User: An arginine flanked by leucine and methionine marks the strand at the center of this site on an Arc family DNA-binding protein. How does a 78-residue minibinder meet it?

Target: MPEKTEAQKRAQKAYMEKFARVELRMTQEKRNAVQAHAEAHSESVNGFINRAIEETMERDNAAPGASEGQTEGK

Starting binder: SLPGMRVVVPPEPDPDDYSRIHFEFPKDAPASPERLRLYRAALSEMRRLARLLGEADEVRPSPAFWRALAAAERAERQ

In silico complex, binder last:
Amino acid sequence: MPEKTEAQKRAQKAYMEKFARVELRMTQEKRNAVQAHAEAHSESVNGFINRAIEETMERDNAAPGASEGQTEGK
Amino acid sequence: SLPGMRVVVPPEPDPDDYSRIHFEFPKDAPASPERLRLYRAALSEMRRLARLLGEADEVRPSPAFWRALAAAERAERQ
């Protein structure tokens, strides 16, 4: 497959930088550990993460007195 | 999956021997209390995963994400 041109790389980077997202970078070793952990719960990594987020939102909705809306760098 | 969020888990590592998991959010989604909770939950869970992996400094929200979060926070105050 042909590689992207420099112009294509610049255009994609500019688009991706404007896209609202949160990224976690990890080594391949750590990625494999996440995979194994998800499989221990009979889930894909994608499914595990989606479920974890849903559970957090459900917990927060059930206890609305906790104002934990600020982002933290930790 | 959660409305207005997509979890992306590439099957192969990048050439730099790193893998990148990310959540993507529509840029033009209306601000709302539900979207605020979604953004906060996404950060919280990504940070929990990072702590599990010992990678606490590798969570990187994009500038557009910070703007979306701020817009949602402003909307909640009204």
């Amino acid at each position: 497959m042909p590689e992207k041109t420099e112009a294509q790389k610049r255009a994609q980077k500019a688009y991706m930088e404007k896209f609202a997202r949160v990224e976690l970078r990890m080594t391949q070793e750590k990625r494999n550990a996440v995979q194994a952990h998800a499989e221990a719960h009979s889930e894909s990594v994608n499914g595990f993460i989606n479920r974890a987020i849903e559970e957090t939102m459900e917990r927060d909705n059930a206890a609305p007195g906790a104002s934990e809306g600020q982002t933290e760098g930790k | 999956s959660l409305p207005g969020m997509r979890v992306v888990v590439p099957p192969e590592p990048d050439p730099d021997d790193y893998s990148r998991i990310h959540f993507e959010f529509p840029k033009d989604a209306p601000a709302s209390p539900e979207r605020l909770r979604l953004y906060r939950a996404a950060l919280s869970e990504m940070r929990r995963l990072a702590r599990l992996l010992g990678e606490a400094d590798e969570v990187r929200p994009s500038p557009a994400f910070w703007r979306a979060l701020a817009a949602a926070e402003r909307a909640e105050r009204q």

Reply: That arginine, target R25, forms a salt bridge with binder E58. Binder strands pair with both edges of the target strand, while a binder helix and loops cover target I49, I53 and M57. All structures and outcomes here are computed, not measured, and real binding may differ.

User: Binder L2 touches target I53, E54 and M57, and binder F65 touches target A20, R21 and V22. Is it true that L2R with F65D would leave binding unaffected?

Reply: No, predicted binding drops, and the mutant has no reliable placement. Charges probably suit these largely nonpolar patches poorly.

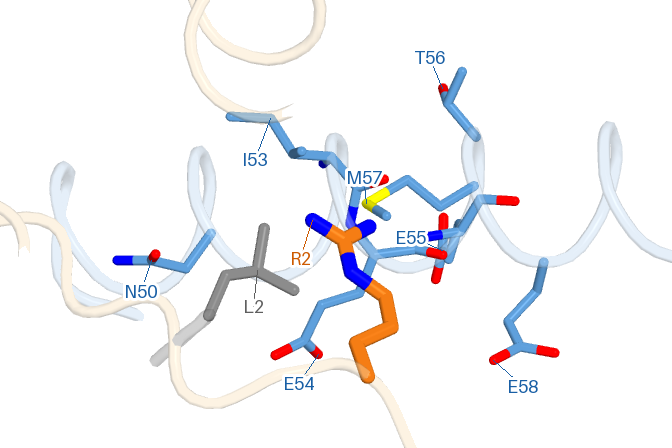
L2R overlaid on the earlier pose near target I53, E54 and M57, with the old side chain gray, the new orange and the target blue. Only one of the repeated predictions is pictured each time, with dashes for its possible hydrogen bonds; the text goes by what most predictions agree on, which may be fewer bonds.

User: Binder F25 pairs backbones with target A20 and rests against it. Would F25I compromise the hold?

Reply: Yes, the predicted hold loosens. The pose is uncertain, but branched isoleucine may be a poor substitute for a flat ring.

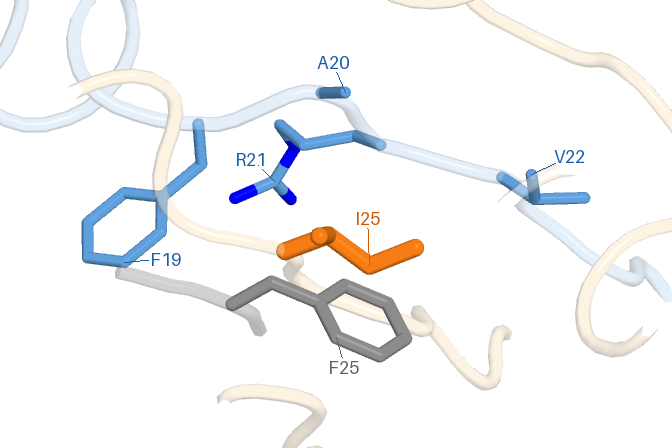
F25I beside target F19, A20 and V22.

User: Binder K27 touches target K18 and F19, binder A50 meets target L24, and binder R47 has no steady partner. What do K27Q, R47N and A50L do to the complex?

Reply: They are predicted to weaken it. With no dependable pose, the contacts cannot say why.

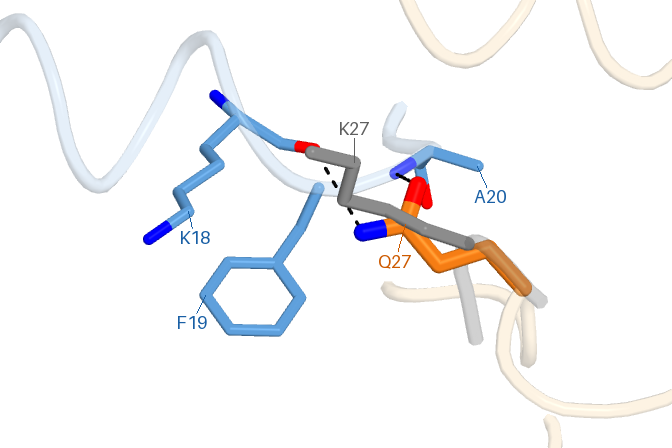
K27Q beside target K18, F19 and A20.

User: Binder M5 rests on target I53, and binder V59 grazes target V22, E23 and L24. Is the M5L, V59F mutant stronger than the best design so far?

Reply: No, it is modelled as weaker, with unclear geometry. Phenylalanine might crowd the paired strands, though either swap could be responsible.

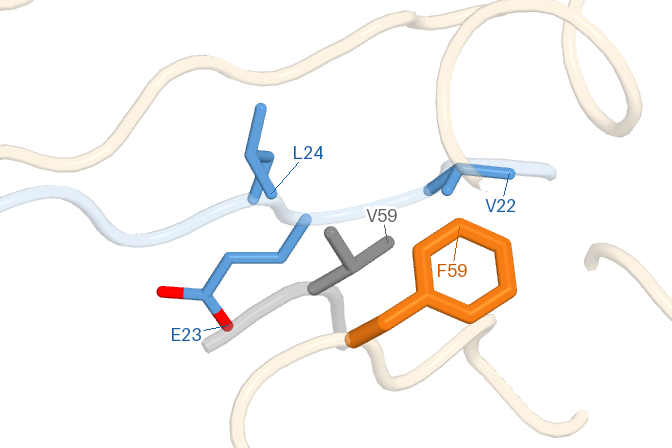
V59F beside target V22, E23 and L24.

User: Binder S19 pairs with target M26 and touches R31; binder I21 pairs with target L24 and touches M26 and I49. How would S19F with I21D change engagement?

Reply: Predicted engagement weakens greatly, so the start remains the best design so far. No clear pose emerges, but burying aspartate among hydrophobic residues is a plausible cost.

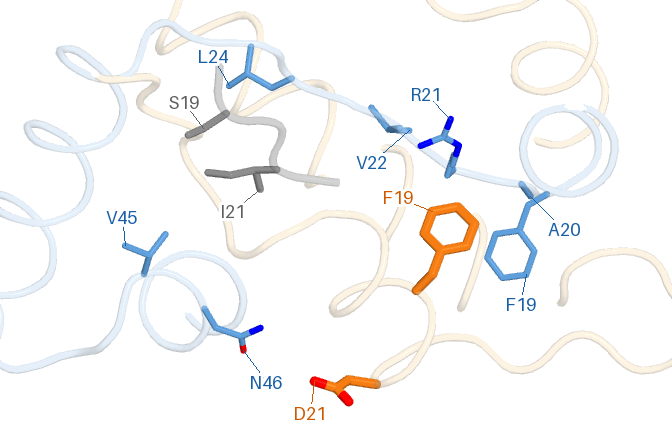
I21D and S19F overlaid on the earlier pose, with target V22, L24 and V45.

User: Binder F23 pairs with target V22 and touches I49 and I53, while binder S44 and A56 lack steady contacts. Is it true that F23L, S44E and A56G would leave binding unaffected?

Reply: No, predicted binding rises sharply, and all three swaps carry forward. Binder L23 keeps the backbone bond and nestles against target V22 and I53. Binder E44 only brushes target T56, and binder G56 has no steady partner. Leucine may fit better between the target's strand and helix, though its effect is not isolated.

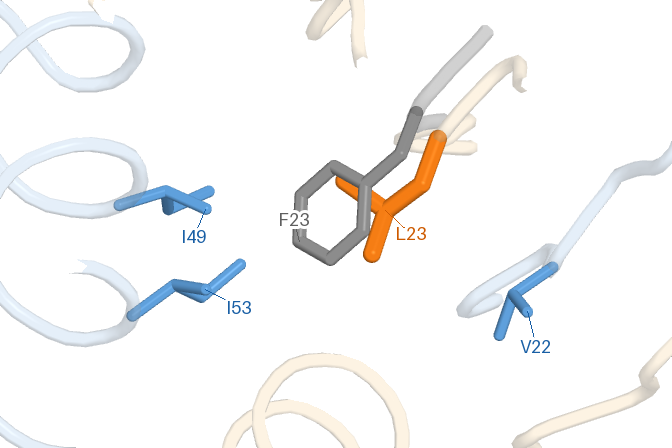
F23L among target V22, I49 and I53.

User: Binder V7 contacts target N46 and I49, and binder F25 sits on target A20. Would V7S with F25R compromise the hold?

Reply: Yes, severely in the prediction, which settles on no trustworthy pose. Both swaps put polar groups where hydrophobic packing probably matters.

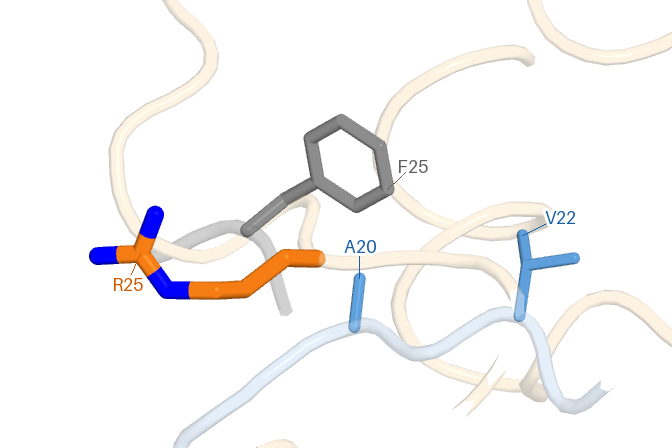
F25R overlaid on the earlier pose near target A20 and V22.

User: Binder L23 lies against target V22 and I53. What does L23A do to the strength of the complex?

Reply: It greatly weakens the modelled complex. The backbone bond survives, but both packing contacts vanish, suggesting that strand pairing needs a side chain large enough to fill this space.

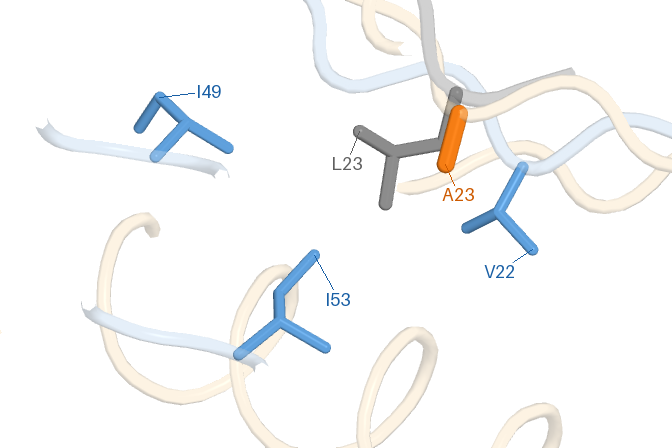
L23A among target V22, I49 and I53.

User: Binder D57, in a loop, has no lasting target contact. Is the D57T mutant stronger than the best design so far?

Reply: Yes, it is predicted to be stronger, and the swap is kept. Binder T57 reaches target L24 and M26, probably because uncharged threonine, with its methyl group, suits those greasy side chains better than aspartate.

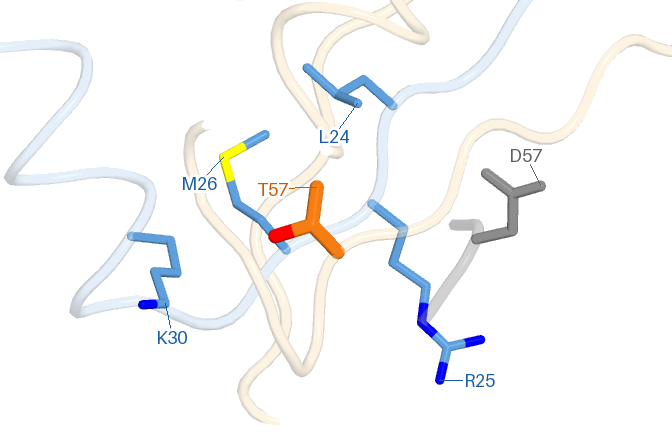
D57T near target L24 and M26, with the old binder overlaid on the new pose.

User: Binder R6 hydrogen-bonds to target Y15, binder L23 meets target V22 and I53, and binder A50 now skims target L24. How would R6I, L23Y and A50F change engagement?

Reply: Computed engagement becomes far weaker, and the arrangement is unresolved. The rings may overcrowd the interface, and isoleucine cannot supply arginine's side-chain hydrogen bond.

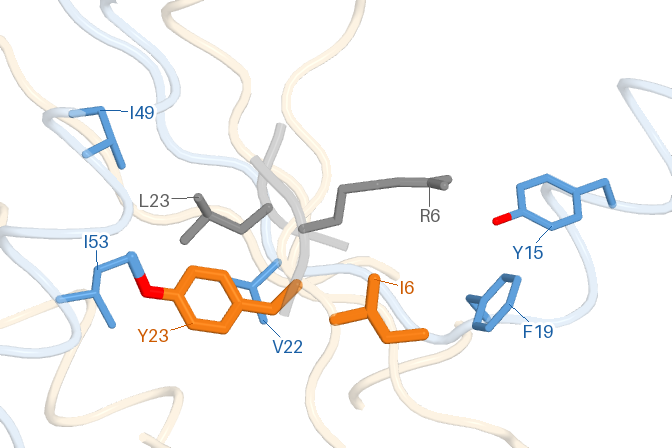
L23Y and R6I with target Y15, V22 and I53.

User: Binder L23 touches target V22 and I53, binder L38 touches target M57, and binder E58 bridges to target R25. Is it true that L23F, L38I and E58D would leave binding unaffected?

Reply: No, expected binding falls steeply. Binder I38 and D58 retain those contacts, while binder F23 packs against target I49 and I53 instead of V22 and I53. That fits a preference for leucine, although the other swaps may contribute.

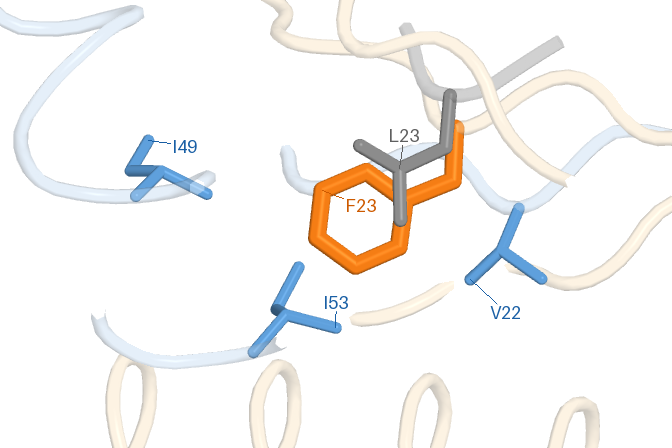
L23F among target V22, I49 and I53.

User: Binder P13 leans on target Q28, and binder I21 pairs with target L24 and touches M26. Would P13N with I21K compromise the hold?

Reply: Yes, a large loss is predicted, without a dependable pose. Lysine's charge is probably unwelcome in these nonpolar surroundings.

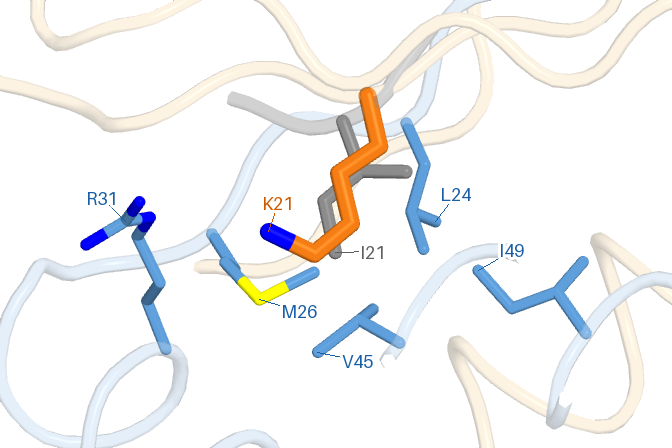
I21K among target L24, M26 and I49.

User: Binder I21 and L38 rest on target M26 and M57 respectively, and binder P61 grazes target R21 and V22. What do I21H, L38M and P61V do to the complex?

Reply: They are expected to weaken it greatly, and its geometry is uncertain. Polar replacements for binder I21 repeatedly accompany large losses, though always alongside other swaps.

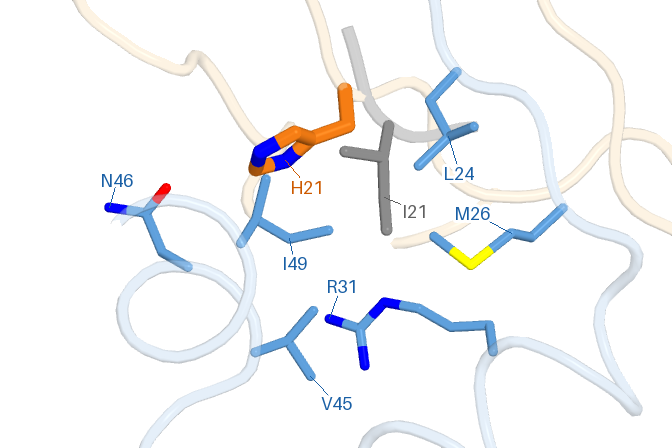
I21H among target L24, M26 and I49.

User: Binder E24 touches target F19 and R21, and binder E58 holds target R25 by backbone and charge. Is the E24V, E58W mutant stronger than the best design so far?

Reply: No, it is predicted to be much weaker. Binder V24 keeps its neighbors, and binder W58 keeps the backbone bond while lying against target R25 and M26. That packing may not repay the lost salt bridge, and E24V could also cost something.

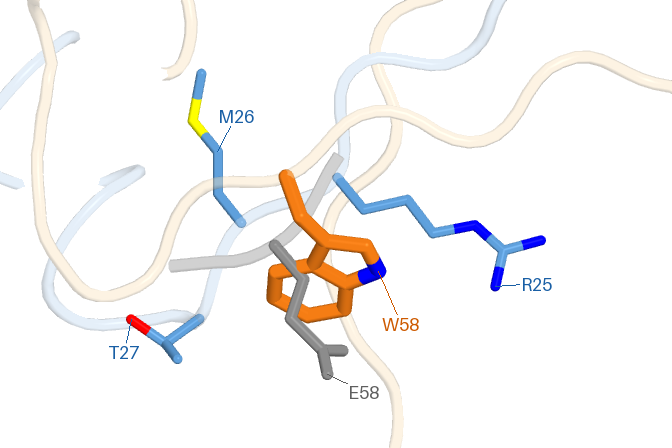
E58W beside target R25, M26 and T27.

User: Binder H22 sits against target E23. How would H22Q change engagement?

Reply: Modelled engagement is about unchanged, and the swap is not kept. Glutamine adds a hydrogen bond to target E23, perhaps offset by packing lost elsewhere.

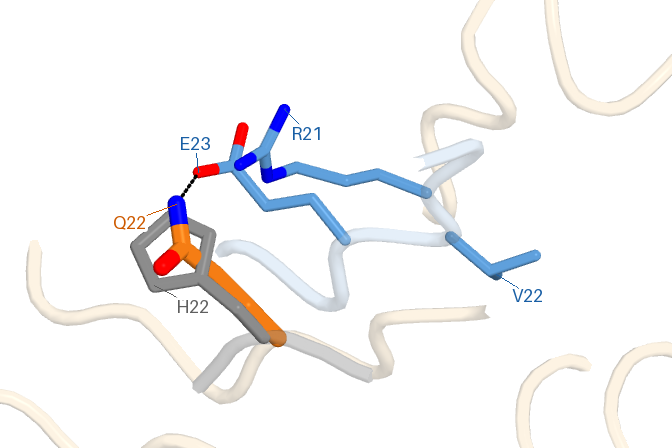
H22Q beside target R21, V22 and E23.

User: Binder P13 touches target Q28, and binder E45 touches target A52, I53 and T56, hydrogen-bonding to the threonine. Is it true that P13N with E45W would leave binding unaffected?

Reply: No, predicted binding drops. Binder N13 gains a hydrogen bond to target Q28, and binder W45 spreads onto target F48 and I49. However, the bond to target T56 and the salt bridge to target R25 disappear, which may outweigh those gains.

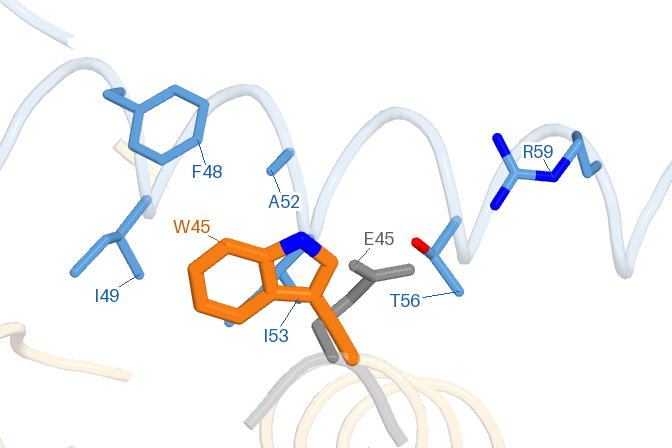
E45W near target F48, I49, A52, I53 and T56.

User: Binder D17 just brushes target Q28, as binder A68 does target A20. Would D17G with A68L compromise the hold?

Reply: Unlikely; the predicted hold tightens, and both swaps stay. Binder L68 settles onto target A20, and binder I21 gains packing with target L24, while binder G17 remains peripheral. Added nonpolar contact or a freer loop could explain it.

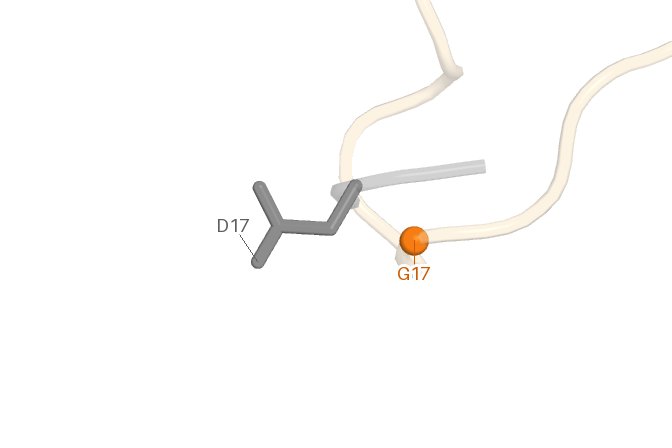
D17G, with no target residue close enough to draw.

User: Which design is best overall?

Reply: The one carrying D17G, F23L, S44E, A56G, D57T and A68L. It is predicted to bind far better than the start, with a confidently modelled interface.

Its sequence: SLPGMRVVVPPEPDPDGYSRIHLEFPKDAPASPERLRLYRAALEEMRRLARLLGEGTEVRPSPAFWRLLAAAERAERQ

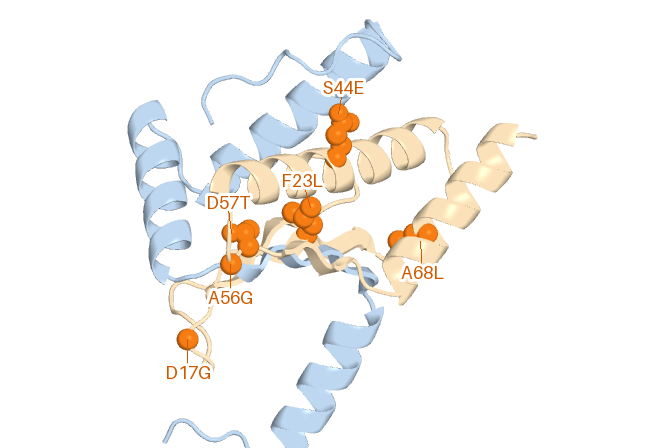
The final complex, target pale blue and binder pale orange, with side chains that differ from the start as orange spheres.

User: What does this target want from a binder?

Reply: The predictions favor backbone pairing along both edges of the target strand, supported by well-fitted hydrophobic side chains. On the binder, single swaps support leucine over alanine at 23, phenylalanine over isoleucine at 25, and threonine over aspartate at 57. Position 22 accepts histidine or glutamine.

Combined swaps suggest, less directly, isoleucine at 21, nonpolar residues at 2, 7, 65 and 68, and glutamates at 45 and 58 facing target T56 and R25. The predictions disfavor mutants that put charges on the hydrophobic patches, shrink binder L23 or replace it with a ring, or trade those glutamates for bulk.